The target is the molybdopterin synthase catalytic subunit from Alphaproteobacteria.

Target sequence: MDEMAHIRVQKAPFDVAQELAALQKKGADIGALVSFTGLVREFDNDRRITKLTLEHYPAMTERQLHAIAAEAETRFSLVHCQVIHRFGPLHPGDPIVLVITAARHRKAAFEGAEFLMDWLKTKAPFWKKEESSNGSQWVAAQESDDLAAQKWTAPTVKPNGH

Starting nanobody, numbered sequentially along the chain: QVQLQESGGGLVQPGGSLRLSCAASGFTFSSYTMSWVRQAPGEGREWVSDINSGFGIKFYADSVKGRFTIARDNVKNTLYLLMDSLKSDDTAVYYCARIDYGTGKGREESIHWGQGTQVTVSS

Co-folded model of the target and the binder:
Amino acid sequence: MDEMAHIRVQKAPFDVAQELAALQKKGADIGALVSFTGLVREFDNDRRITKLTLEHYPAMTERQLHAIAAEAETRFSLVHCQVIHRFGPLHPGDPIVLVITAARHRKAAFEGAEFLMDWLKTKAPFWKKEESSNGSQWVAAQESDDLAAQKWTAPTVKPNGH
Amino acid sequence: QVQLQESGGGLVQPGGSLRLSCAASGFTFSSYTMSWVRQAPGEGREWVSDINSGFGIKFYADSVKGRFTIARDNVKNTLYLLMDSLKSDDTAVYYCARIDYGTGKGREESIHWGQGTQVTVSS
């Protein structure tokens, strides 16, 4: 199962085109590829960001990323997926994360990518420190991200759906 | 106020079993990822197992995989670690931990620790 999902946690940048090409070659029944690249923004809530540093616990990060990628593959019947997450110091415009999902049809590929990104933004064990002209601070979670992620949790019987 | 209290440690022979418990209070237990972390004498802390909130995914260190089982009871606000086939290398203080993500605090300030419970595996 690990050989169907490719997880990398690294300081080095990644090559989106190379990763897409490699993933496309792995499945005979791929009808859709979806990719998402997260980038460091220069401005966030009126702050001009000069540097973003990501910290993590390496063994914990890798275990959790492998597990969530395997869950995505099972839940959405993905043919393959790839998650590459960077850590360490980054600057505006730098890529942070790459998620690629491959599926027979587009709905599964889109949903798989959204599922993985919602988890990465809310539950992934990365701590983000932003530096700006006004000083430095650790990034707090946004309520909108937490709300988006709730749709992937096991239901407890919703009254009227959503 | 976050409170985490471990129990269930003790002395056991190799091959034996123990169940650790962690009683949690002062927060909405079901909303948080919970972890077991151990520290052997003279060593750093090792993340043994985690259980996510919401997504329900369980994680295990390679050193304990297949032998340990993490579980949570969201009604009783209790985290468990079921330890089977214990080895001398499992001797450590075991801590229950709540790990907060996205709190606007750094990595070390985002972890709430219990007091720890001693597990000793000795022949």

All structures and outcomes here are computational predictions, untested by experiment.

## Variant 1: Y101V

Y101, in the binder's CDR3, packs against target P125 and W127. For predicted binding to the target, Y101V is beneficial, and this variant replaces the starting design as the incumbent, the best design so far. The valine gives up the ring's contacts and rests against target K123. A compact, branched side chain may fit this spot more easily than an aromatic one.

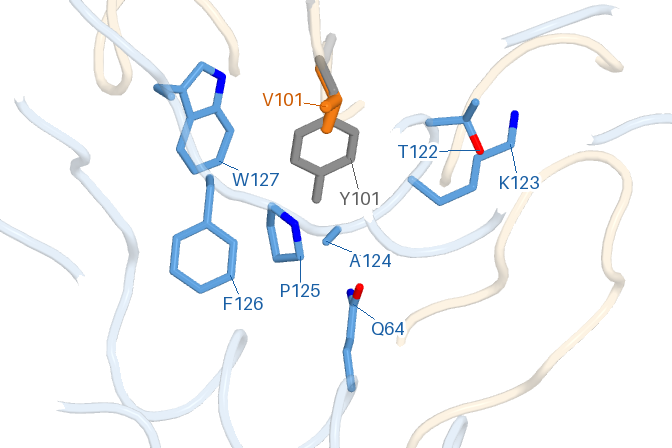
Y101V, with the old side chain in gray, the new one in orange and target residues, including K123, P125 and W127, in blue. In every panel, a dashed line is a polar contact in that particular model; the discussion ignores those that don't recur across predictions.

## Variant 2: G102L

G102 in CDR3 forms a backbone-to-backbone hydrogen bond with target A141. Upon G102L, the complex is predicted to form less readily, so the incumbent stays. Leucine keeps that bond and adds packing against target T122, A140 and A141. Elsewhere, binder V101 and I99 gain contacts, but binder N52 loses its hydrogen bond to target W119, and binder R107 its packing against target E55. Making room for leucine may cost more than the added contact returns.

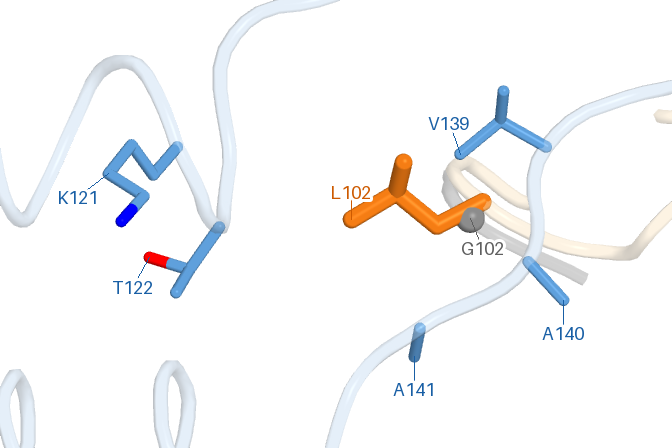
G102L beside target T122, A140 and A141.

## Variant 3: N52E/R107P

N52 in CDR2 hydrogen-bonds to target W119. R107 in CDR3 lies against target E55, H56, Y57 and W127 and bonds to the H56 backbone. Here N52E/R107P keeps predicted binding about steady, and neither substitution is carried forward.

The glutamate forms a salt bridge with target K123. The proline loses target H56 but retains the other packing partners, reaches target W138 and bonds to Y57 through its own backbone. The substitutions could each be neutral, or a gain could be masking a loss.

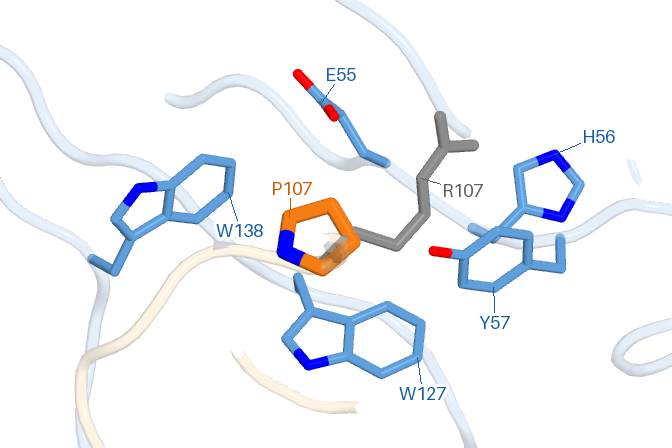
R107P among target E55, H56, Y57, W127 and W138.

## Variant 4: F59M

F59 in CDR2 sits on a target helix, against R63, Q64 and A67. For modelled binding, F59M is essentially inconsequential, and the incumbent keeps its phenylalanine. Methionine touches the same residues, although some contacts elsewhere change, including the loss of hydrogen bonds from binder D50 and N52. This stretch of helix seems to accept either a flexible or an aromatic hydrophobic partner.

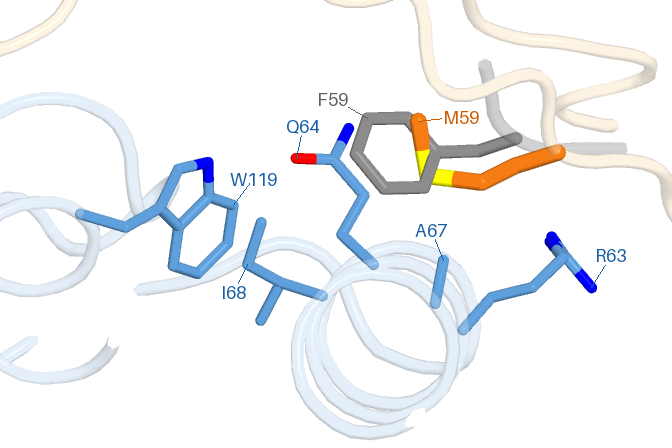
F59M with target R63, Q64 and A67.

## Variant 5: G106L

G106 in CDR3 only grazes target W127 and W138. Upon G106L, the complex is expected to form far less readily, and the substitution is dropped. The binder cannot be placed on the target with confidence, so there are no new contacts to interpret. One possibility is that the loop has no room for a bulky side chain beside these tryptophans.

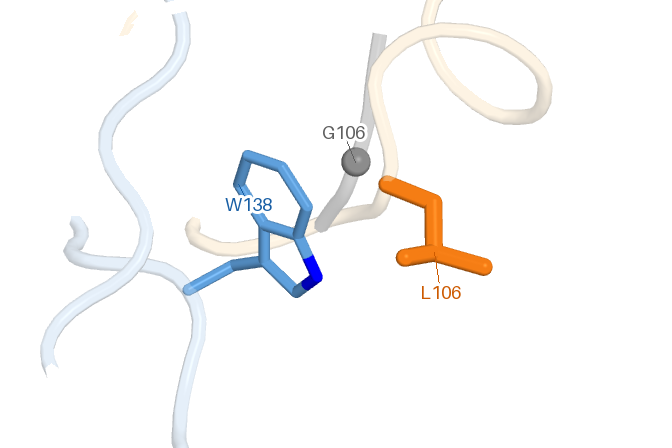
G106L near target W138.

## Variant 6: S53D/G106I

S53 in CDR2 hydrogen-bonds to target K123, while binder G106 brushes target W127 and W138. Here S53D/G106I sharply lowers predicted binding, and the incumbent stands.

The aspartate makes a salt bridge with target K123, and the isoleucine packs against target W138. Binder N52 loses its bond to target W119, and binder R107 its packing against target E55. Given the result for G106L, bulk at position 106 is the likelier cause, but this pair does not separate the two substitutions.

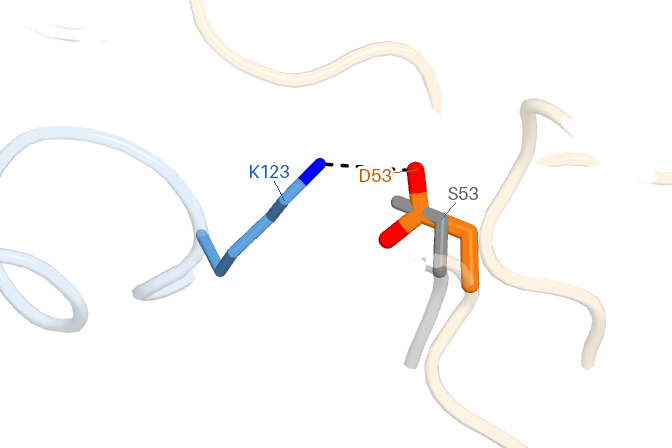
S53D next to target K123.

## Variant 7: S110V

S110 in CDR3 both touches and hydrogen-bonds to target W127. For predicted binding, S110V is very harmful, so the serine stays. No reliable bound arrangement emerges for this variant. Valine has no hydroxyl and branches close to the backbone, so it may both remove a hydrogen bond and crowd the tryptophan.

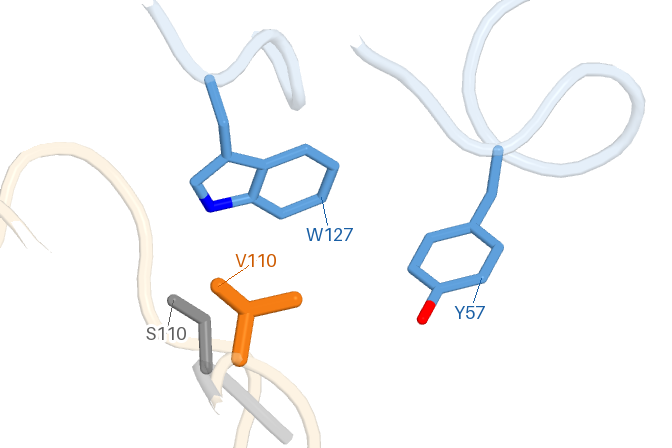
S110V with target Y57 and W127.

## Variant 8: D50G

D50 in CDR2 contacts target M60 and hydrogen-bonds to target Q64. Upon D50G, the modelled complex forms more readily, and this variant becomes the incumbent.

Glycine has no lasting contact with the target, but the binder shifts position. Its framework W47 now reaches target A59 and R63, and its D62 forms a salt bridge with that arginine. In exchange, binder N52 loses its bond to target W119, and binder S53 and F55 lose their interactions with target K123. Removing a charged group from beside the hydrophobic M60 may let the surfaces settle together more comfortably.

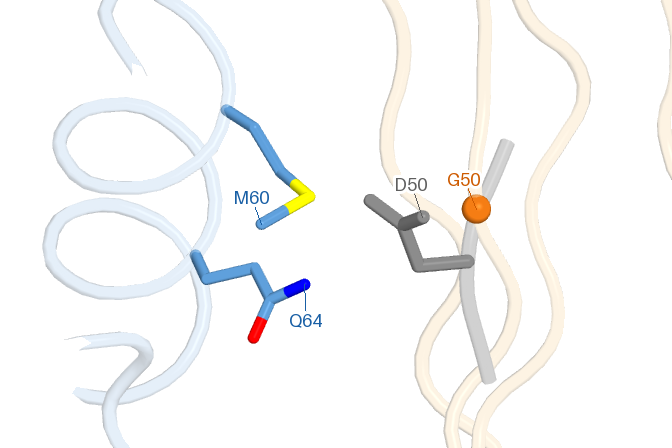
D50G beside target M60 and Q64.

## Variant 9: G102N

In the new incumbent, binder G102 still pairs its backbone with that of target A141. Here G102N leaves computed binding roughly unchanged, and the incumbent is retained. Asparagine preserves that bond and adds hydrogen bonds to the backbone of target K121 and T122, while binder G104 gains a backbone bond to target V139. A polar amide may suit this exposed backbone better than leucine does, although the added bonds bring no clear advantage.

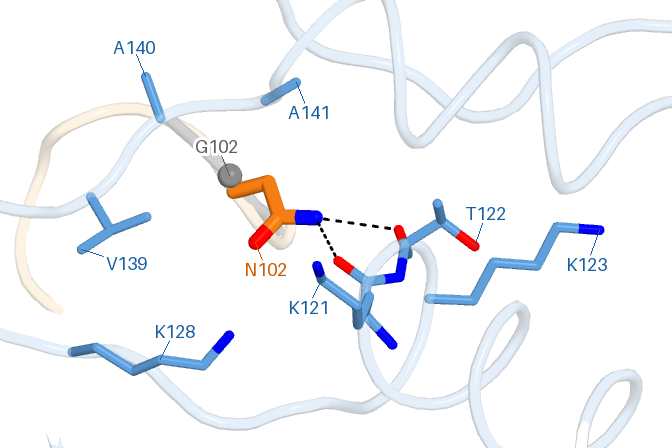
G102N with target K121, T122, V139 and A141.

## Variant 10: V101W

V101 in CDR3 now rests against target loop residues A124 and P125. V101W is harmful to predicted binding, and valine is kept. Tryptophan retains those partners, extends to target M60, K123, W127 and P159, and bonds to the K123 backbone. Binder R107, however, loses a backbone hydrogen bond to target E55. Both tyrosine and tryptophan fare worse than valine, which suggests that a large ring here strains the fit of CDR3 despite the surface it covers.

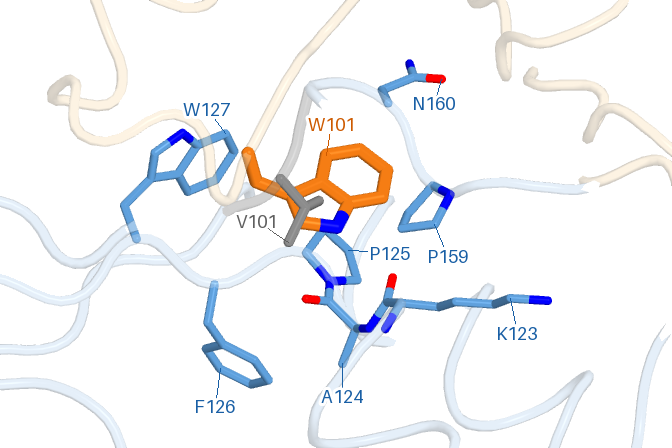
V101W among target K123, A124, P125, W127 and P159.

## Variant 11: S35P/G102N

S35 in CDR1 makes only glancing contact with target M60, and binder G102 has its backbone bond to target A141. Upon S35P/G102N, the complex is predicted to form more readily, and both substitutions pass into the new incumbent.

The proline has no persistent target contact. The asparagine keeps the A141 bond, packs against target A140 and A141, and bonds to the backbone of target K121. The binder shifts again: its F55 gains target K123 and T153, its I57 takes over target A67 from its F59, and its W47 leaves target A59 and R63. Since G102N alone makes little difference, the proline probably matters, by itself or together with the asparagine, perhaps by changing how the loops are presented.

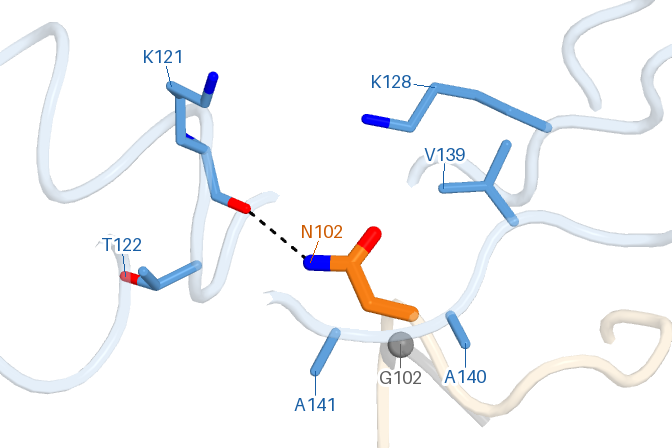
G102N beside target K121, A140 and A141.

## Variant 12: N52A

N52 in CDR2 now just skims target K123. Here N52A lowers expected binding and is not adopted. Alanine has similarly faint contact, with target Q64, so the contacts do not explain the result. The polar side chain may help to hold CDR2 in shape.

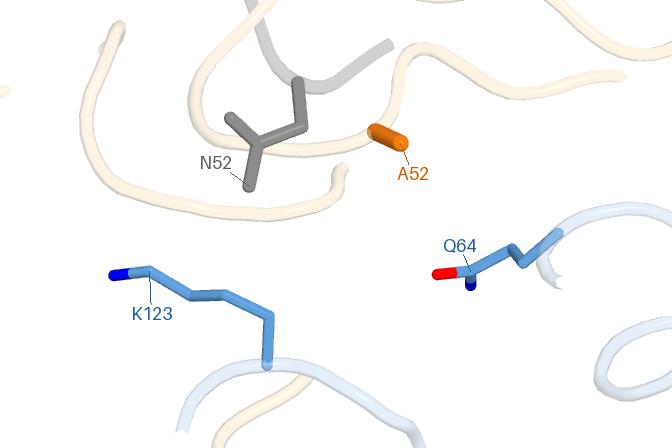
N52A with target Q64 and K123.

## Variant 13: R107F

Binder R107 forms a salt bridge with target E55, bonds to the backbone of target H56 and lies against target Y57 and W127. For modelled binding, R107F is severely harmful, and the arginine stays.

Phenylalanine keeps the aromatic partners and bonds to E55 through its backbone, but the salt bridge and the H56 bond disappear. Binder N102 also loses its hydrogen bonds to target K121 and A141. Lost charge may not be the whole explanation, because proline is tolerated here alongside N52E in an earlier incumbent. The ring may also disturb how the rest of CDR3 sits.

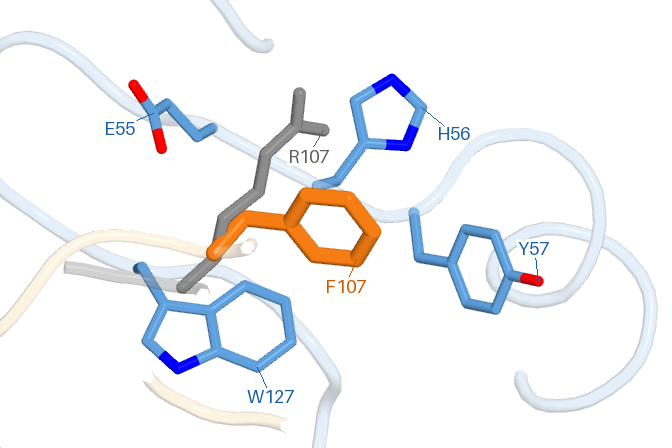
R107F among target E55, H56, Y57 and W127.

## Variant 14: T103M/G106A

Both CDR3 residues make only marginal contact, T103 with target V139 and A140, and G106 with target W127 and W138. Upon T103M/G106A, the computed complex forms about as readily, so the incumbent is unchanged. Methionine remains as peripheral as threonine, while alanine packs against target W138. Set beside the leucine and isoleucine variants, this suggests that position 106 has room for a methyl group but not for a large branched side chain.

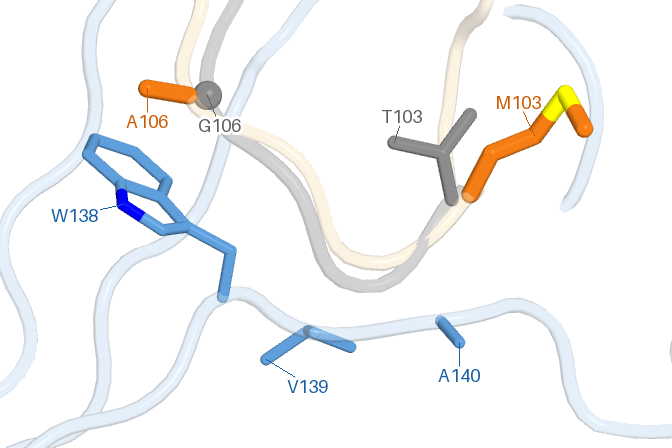
T103M/G106A near target W138, V139 and A140.

## Variant 15: D100Y/G104P

These CDR3 residues hydrogen-bond through their backbones, D100 to target W127 and G104 to the backbone of target V139. Here D100Y/G104P lowers predicted binding, and neither substitution is kept.

Tyrosine maintains the W127 bond, whereas proline loses the V139 bond and only brushes target W138. Proline has no amide hydrogen to donate and restricts the backbone, which makes it a plausible cause, though a cost from D100Y cannot be excluded.

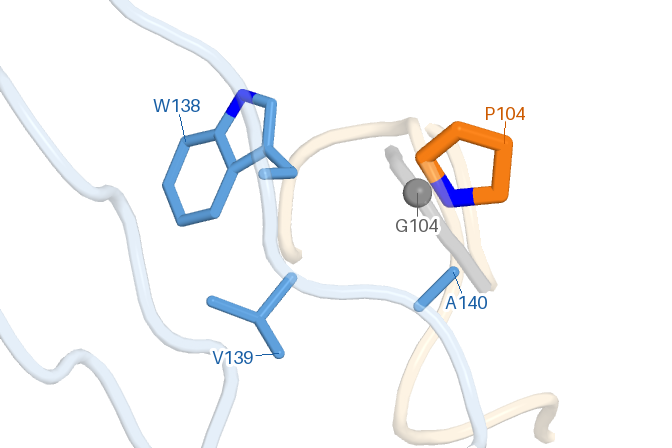
G104P with target W138, V139 and A140.

## The design and its interface

The best design overall is variant 11, which carries S35P/D50G/Y101V/G102N. It is predicted to bind far better than the starting nanobody, and its interface is modelled with confidence.

Final sequence: QVQLQESGGGLVQPGGSLRLSCAASGFTFSSYTMPWVRQAPGEGREWVSGINSGFGIKFYADSVKGRFTIARDNVKNTLYLLMDSLKSDDTAVYYCARIDVNTGKGREESIHWGQGTQVTVSS

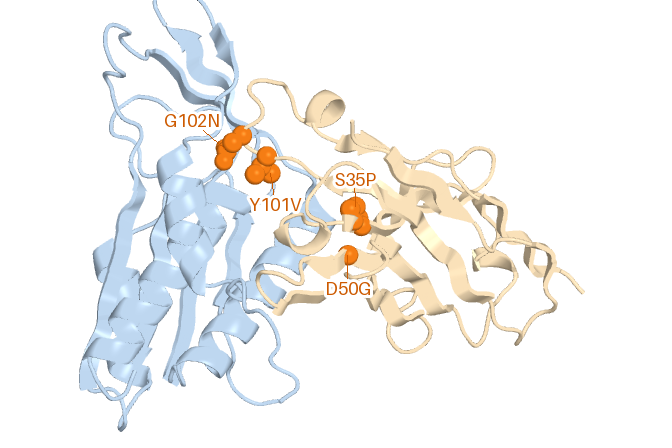
The whole final complex, with the target in pale blue, the binder in pale orange and the side chains that differ from the start as orange spheres.

The predictions favor a binder whose CDR3 gathers around target W127 and Y57, with hydrophobic I99 and I111, a small hydroxyl at S110, and R107 reaching on to target E55 and H56. Backbone hydrogen bonds from binder positions 100, 102 and 104 fasten the loop to target W127, A141 and V139. Binder W47, F55, I57 and F59 supply hydrophobic cover for the target's helices, with methionine an acceptable alternative at 59.

They also favor a compact valine at binder position 101, glycine over aspartate at 50, and proline at 35 paired with asparagine at 102. The choices to avoid are large rings at 101, phenylalanine at 107, leucine at 102, bulk at 106, valine at 110, alanine at 52 and probably proline at 104.